# Side-chain preferences of a minibinder against a SlyX homolog

The target was the SlyX homolog of *Maricaulis maris*, or possibly one domain of it: MIDTLQARLDEVEAHAAHQDKAVDDLNAVILDQREELDRLTRRVNVMLTRLEALEAAAPGPEVTKPPHY

The starting design was an 84-residue minibinder: SEREEARRRGDAGEEFERKVKELAKEFREVARKLRKSEKRMDKKLKKHKSPSAKKIRKAARELFGPDEAADALLEAADEILELA

A model of the two together, with the target as the first chain:
């Protein structure tokens, strides 16, 4: 009876260890994704700065100089 | 001369249009990378089918949004093209 109970306890402990590893693997996936998103966010911030510069440097909308004849 | 000035304005306008298109392309590229990254994460998370993994997968999808950020970047690219 104690040996049967010990076997059940060993099975529960093995299952718990497997789940702990799975949680660690999932956590690593989430942290990797967060790092990728941070990198992409920094890239977007640079892109927004470039957009502001482009808008400021836009050519005049009009053909404002009269033709020189 | 009038034609020389008009050509210079045309060249400046073409340069501006090229830069606008390049910047819109960068927004689209980030959108594609975001979607690809989300797909890769989803694949890795789906390998774990336990009830705990299912809860983590649902939380990750809510945190990153299923394409909302990518759609916003694509819409921004379209709006940028309107500058030209």
């Amino acid at each position: 009876m104690i040996d049967t109970l010990q076997a059940r306890l060993d099975e529960v402990e093995a299952h718990a260890a497997h789940q702990d590893k799975a949680v660690d693997d999932l956590n690593a996936v989430i942290l990797d994704q967060r790092e990728e998103l941070d990198r992409l966010t920094r890239r977007v911030n640079v892109m927004l700065t470039r957009l502001e510069a482009l808008e400021a440097a836009a050519p005049g909308p009009e053909v404002t100089k009269p033709p020189h004849y | 001369s009038e034609r020389e000035e008009a050509r210079r304005r045309g060249d400046a306008g073409e340069e501006f249009e090229r830069k606008v298109k390049e910047l819109a392309k960068e927004f689209r590229e980030v959108a594609r990378k975001l979607r690809k990254s989300e797909k890769r994460m989803d694949k890795k998370l789906k390998k774990h089918k336990s009830p705990s993994a299912k809860k983590i997968r649902k939380a990750a999808r809510e945190l990153f949004g299923p394409d909302e950020a990518a759609d916003a970047l694509l819409e921004a690219a379209d709006e940028i093209l309107e500058l030209a």

The site ran along a helical stretch of the target. Target Asp25 and Leu26 marked its N-terminal end, followed by a polar patch at target Gln33 and Glu36. The centre set target Arg43 and Arg50 among hydrophobic side chains, and target Leu54, Ala58 and Pro59 formed the C-terminal end. The binder's first helix followed this surface, supported by its second and third helices.

All structures and binding effects were computed rather than measured. Each mutant was made from the best design so far, called the current lead. Residues belong to the binder unless assigned to the target.

## The centre of the site

The first mutant changed glutamate 29 to tyrosine, valine 30 to tryptophan and phenylalanine 64 to asparagine. Predicted binding was far weaker. Glu29 had formed a salt bridge with target Arg43, Val30 had rested against target Leu40, Arg43 and Met47, and Phe64 had covered target Gln33 and Leu37. No reliable complex emerged, so the lost charge, crowding by tryptophan and the loss of an aromatic contact all remained possible causes.

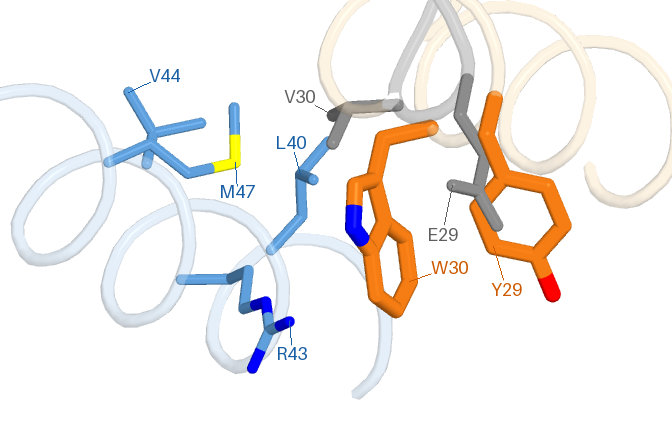
Valine 30 to tryptophan and glutamate 29 to tyrosine, with old side chains gray, new ones orange, and target Leu40, Arg43, Val44 and Met47 blue. Throughout, dashed lines are the polar contacts of just the one model drawn; the text follows the consensus of the predictions, so the two can differ.

Changing glutamate 2 to tryptophan and valine 30 to leucine was also expected to hurt. Glu2 had made no lasting contact, and the mutant could not be placed with confidence. Both larger replacements for Val30 had now accompanied losses, suggesting limited room there, although neither was tested alone.

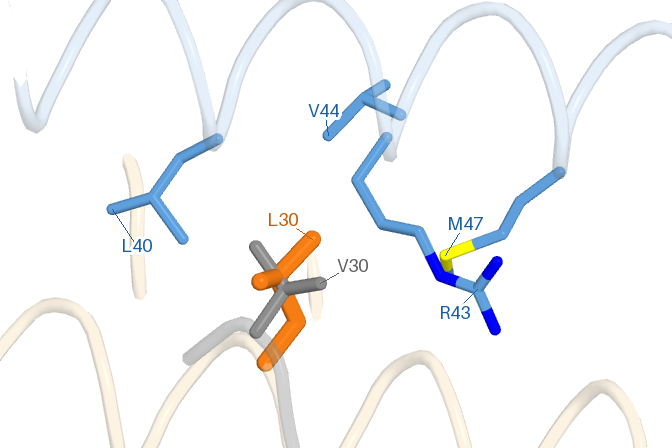
Valine 30 to leucine, beside target Leu40, Arg43, Val44 and Met47.

## The polar patch and its flanks

The next mutant combined serine 37 to leucine, glutamate 38 to aspartate, methionine 41 to threonine and leucine 83 to alanine. It was computed to be unfavorable. Ser37 had hydrogen-bonded to target Gln33 and Met41 had lain against it, while Glu38 and Leu83 only grazed the target. The new arrangement was uncertain, but leucine has no hydroxyl for hydrogen bonding, and threonine lacks methionine's reach.

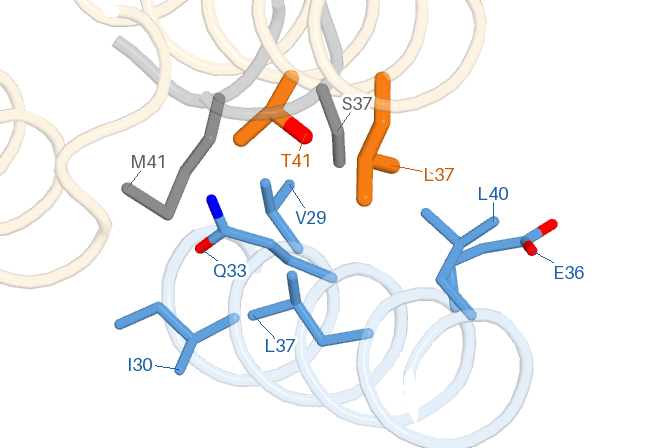
Serine 37 to leucine and methionine 41 to threonine, near target Val29, Gln33, Glu36 and Leu37.

With serine 37 to leucine, methionine 41 to lysine and leucine 83 to alanine, predicted binding was far weaker than for the starting design. The same contacts with target Gln33 were at stake, and again no dependable structure resulted. Lysine may have suited position 41 less than threonine did, though the two mutants also differed at position 38.

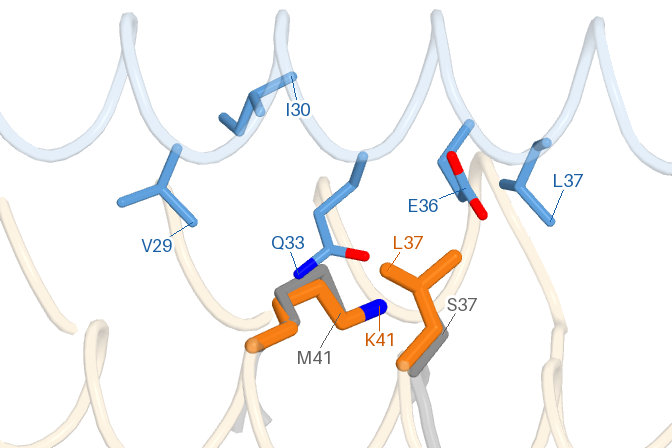
Serine 37 to leucine and methionine 41 to lysine, near target Val29, Ile30 and Gln33.

Mutating arginine 9 to lysine, phenylalanine 16 to tyrosine, leucine 34 to methionine and serine 37 to leucine was expected to hurt. Lys9 gave up only marginal contacts, Tyr16 kept phenylalanine's partners, and Met34 still met target Leu40. Leu37 lay against target Gln33, Glu36 and Leu37, with a backbone hydrogen bond to the glutamine. Covering polar groups with hydrocarbon may have been costly, as may the loss of Phe27's contact with target Leu48.

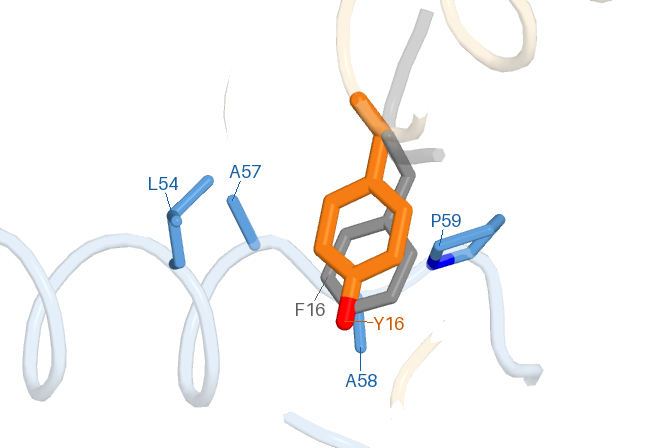
Phenylalanine 16 to tyrosine, with target Leu54, Ala57, Ala58 and Pro59.

Lysine 33 to glutamate, paired with serine 37 to alanine, left predicted binding essentially unchanged. Lys33 had sat near the like charge of target Arg43. Glu33 formed a salt bridge with that arginine but approached the negative target Glu36, while Ala37 held target Gln33 only through a backbone hydrogen bond. Gains and losses may have cancelled, and the starting design remained the current lead.

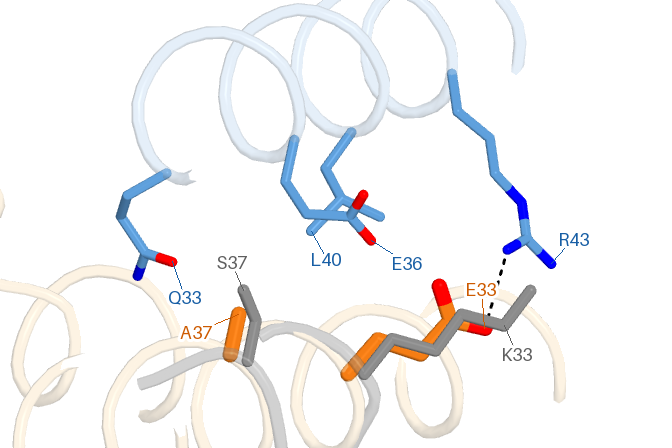
Lysine 33 to glutamate and serine 37 to alanine, with target Gln33, Glu36, Leu40 and Arg43.

Another mutant changed lysine 33 to glutamate, glutamate 38 to aspartate and leucine 74 to aspartate. Predicted binding was stronger, and it became the current lead. Glu33 again replaced repulsion from target Arg43 with a salt bridge, this time with Ser37 intact. Asp38 merely brushed target Gln33, and position 74 made no persistent contact before or after. The charge reversal was thus the likeliest contributor, although it was not isolated.

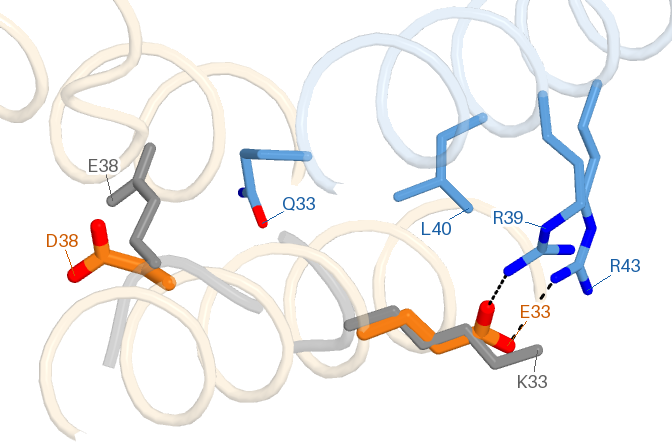
Lysine 33 to glutamate and glutamate 38 to aspartate, with target Gln33, Arg39, Leu40 and Arg43.

Serine 37 to histidine together with methionine 41 to histidine was computed to be unfavorable. His37 hydrogen-bonded to target Glu36 instead of target Gln33, and His41 bonded to target Asp32 and Gln33. Meanwhile Val20, Phe27 and Val30 lost contact with target Leu54, Leu48 and Leu40, respectively. The new polar bonds, which must compete with water, perhaps failed to repay the lost hydrophobic packing.

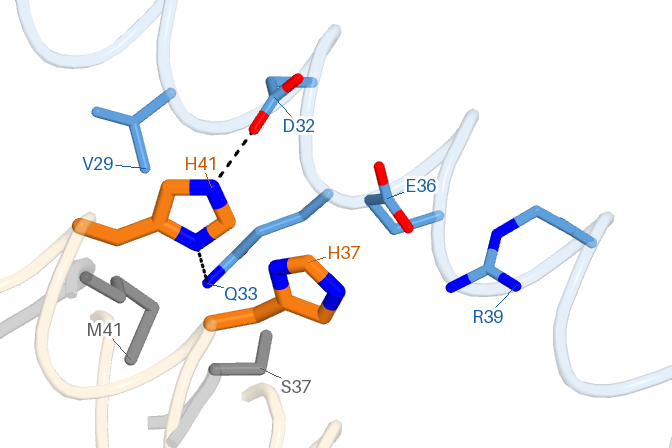
Methionine 41 to histidine and serine 37 to histidine, near target Val29, Asp32, Gln33 and Glu36.

## The ends of the site and the stretch between

Changing glutamate 33 to lysine, histidine 48 to glutamate and leucine 83 to asparagine was expected to hurt greatly. His48 had rested on target Ala22, Asp25 and Leu26, and Leu83 on target Glu55. The mutant gave no trustworthy complex, but it plausibly introduced repulsion both between Lys33 and target Arg43 and between Glu48 and target Asp25.

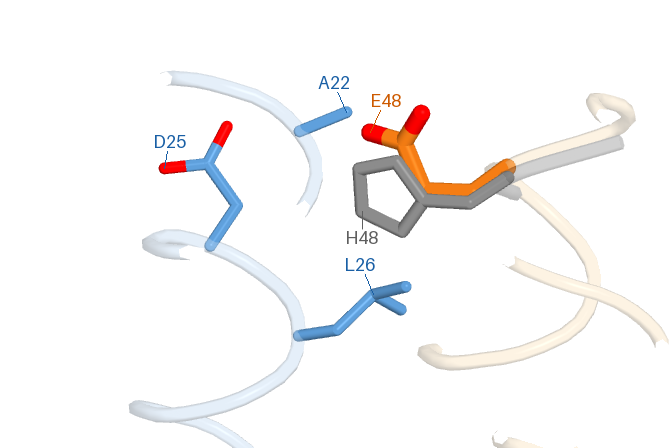
Histidine 48 to glutamate, beside target Ala22, Asp25 and Leu26.

The following mutant carried glutamate 33 to tryptophan, leucine 34 to tyrosine, serine 37 to histidine and isoleucine 56 to tyrosine. Its predicted binding was much weaker. The mutations removed Glu33's charge and Ser37's hydroxyl, and put large rings where Leu34 had met target Leu40 and Ile56 had met target Leu26. Crowding was conceivable, but the model was too uncertain to show it.

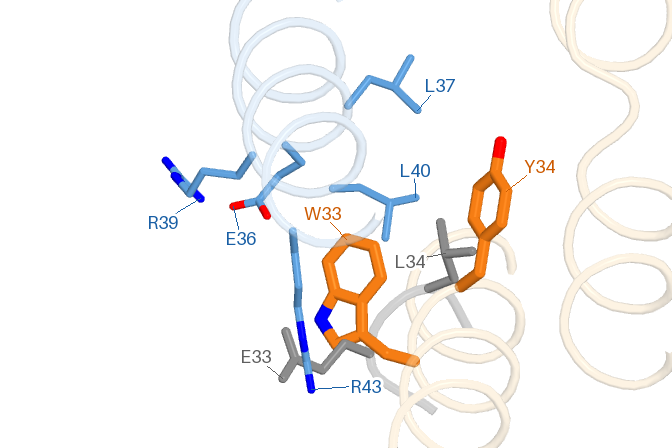
Glutamate 33 to tryptophan and leucine 34 to tyrosine, with target Glu36, Leu37, Leu40 and Arg43.

The combination of phenylalanine 16 to histidine, valine 20 to alanine, isoleucine 56 to valine and proline 66 to alanine was computed to be favorable, and all four passed into the current lead. His16 stayed against target Leu54 and Ala58 and added a hydrogen bond to that leucine's backbone, which a phenyl ring cannot make. Ala20 scarcely reached target Leu54, Val56 lost target Leu26, and position 66 still had no regular partner. The new bond may have helped, but the otherwise sparser contacts did not explain the gain.

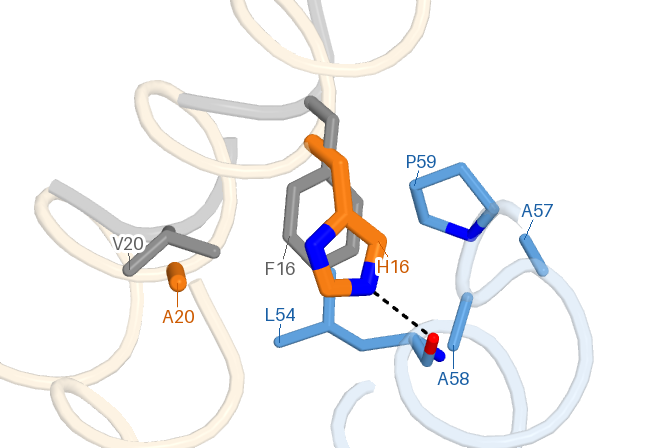
Phenylalanine 16 to histidine and valine 20 to alanine, with target Leu54, Ala57, Ala58 and Pro59.

Phenylalanine 27 to glutamine, serine 37 to isoleucine, methionine 41 to isoleucine and aspartate 67 to glutamine together made predicted binding far weaker. Phe27 had pressed against target Met47, and Ser37 and Met41 had engaged target Gln33, whereas Asp67 had no stable contact. Without a credible complex, the cost of a polar residue at the centre and branched residues at the polar patch could only be inferred.

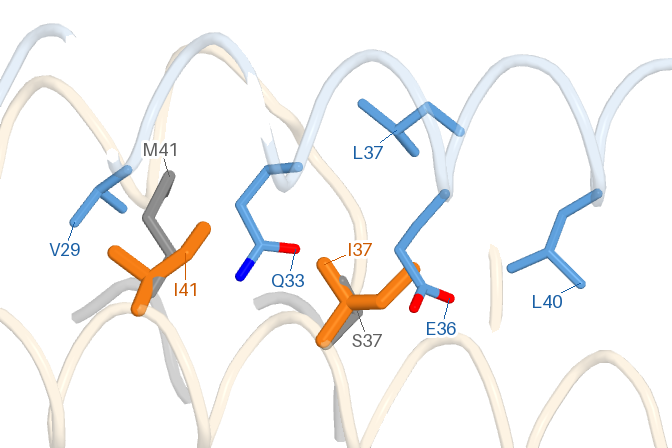
Serine 37 to isoleucine and methionine 41 to isoleucine, near target Val29, Gln33 and Glu36.

Mutating histidine 16 to phenylalanine, serine 37 to glutamine and valine 56 to leucine was expected to hurt. Phe16 spread over target Leu54, Ala57, Ala58 and Pro59 but lacked the backbone hydrogen bond. Gln37 still bonded to target Gln33, and Leu56 reached target Leu26, but Arg40 lost a salt bridge with target Glu36. The polar losses may have outweighed the added packing.

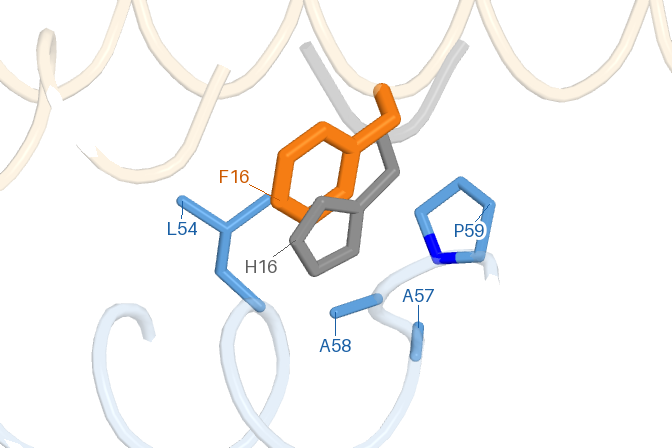
Histidine 16 to phenylalanine, beside target Leu54, Ala57, Ala58 and Pro59.

Histidine 16 to methionine with glutamate 33 to phenylalanine was computed to be unfavorable. Met16 kept target Leu54 and Ala58, and Phe33 kept target Leu40, but the backbone hydrogen bond and the bridge to target Arg43 disappeared. This suggested that at least one of those polar interactions mattered.

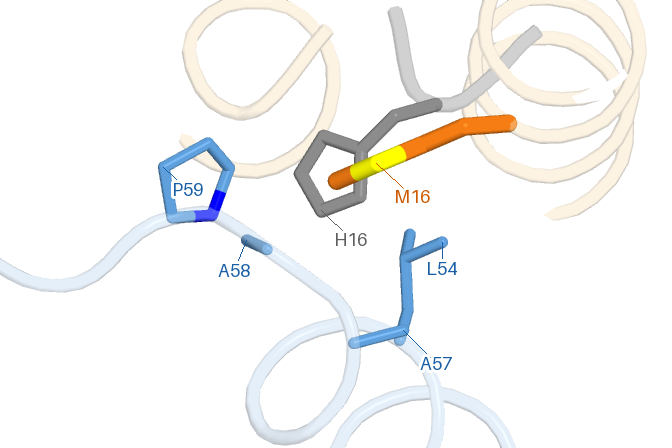
Histidine 16 to methionine, beside target Leu54, Ala57, Ala58 and Pro59.

With leucine 34 to phenylalanine and histidine 48 to methionine, predicted binding was slightly stronger, and both mutations were kept. Phe34 reached target Leu37 as well as target Leu40. The uncharged Met48 remained on target Asp25 and Leu26 but left target Ala22. Elsewhere Val56 gained target Ile30 and Leu73 gained target Val44, while Leu23 lost target Met47. Somewhat broader hydrophobic coverage may account for the small gain.

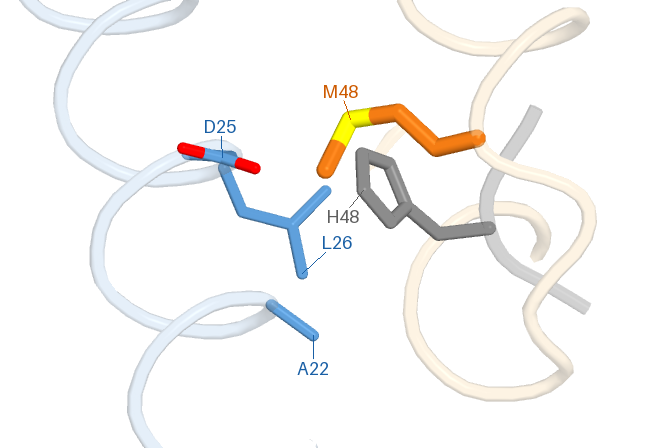
Histidine 48 to methionine, with target Ala22, Asp25 and Leu26.

## The interface as a whole

That last mutant was the best design overall: SEREEARRRGDAGEEHERKAKELAKEFREVAREFRKSDKRMDKKLKKMKSPSAKKVRKAARELFGADEAADALDEAADEILELA

It carried His16, Ala20, Glu33, Phe34, Asp38, Met48, Val56, Ala66 and Asp74. Its predicted binding was far stronger than that of the starting design, and its interface was modelled with moderate confidence.

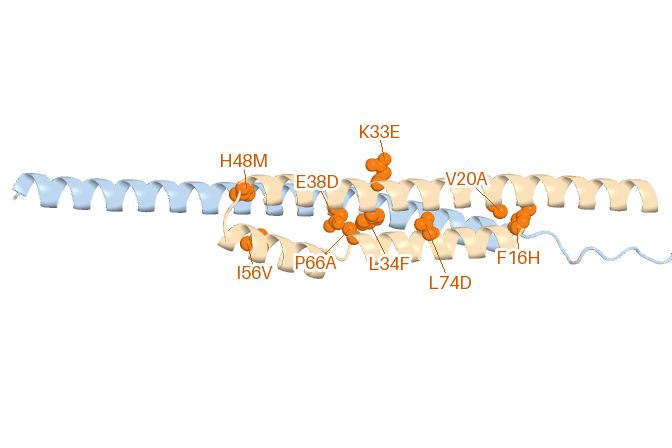
The final complex, with the target pale blue, the binder pale orange and side chains that differ from the start as orange spheres.

The predictions favored a long hydrophobic seam. Leu23, Phe27, Val30 and Ile80 covered the region around target Met47 and Leu51, Phe34 and Phe64 met target Leu37, and Met48 and Val56 met target Leu26. They also favored polar partners alongside it: histidine at 16 for the backbone of target Leu54, and a small serine at 37, supported by Met41, for target Gln33. Glutamates at 26, 29 and 33 suited the area of target Arg43 and Arg50, although only the first two formed salt bridges in the final model.

The predictions argued against enlarging positions 30 or 37, replacing Met41, making positions 27 or 64 polar, and placing like charges opposite target Arg43 or Asp25. Because every mutant combined several mutations, each of these preferences remained an inference.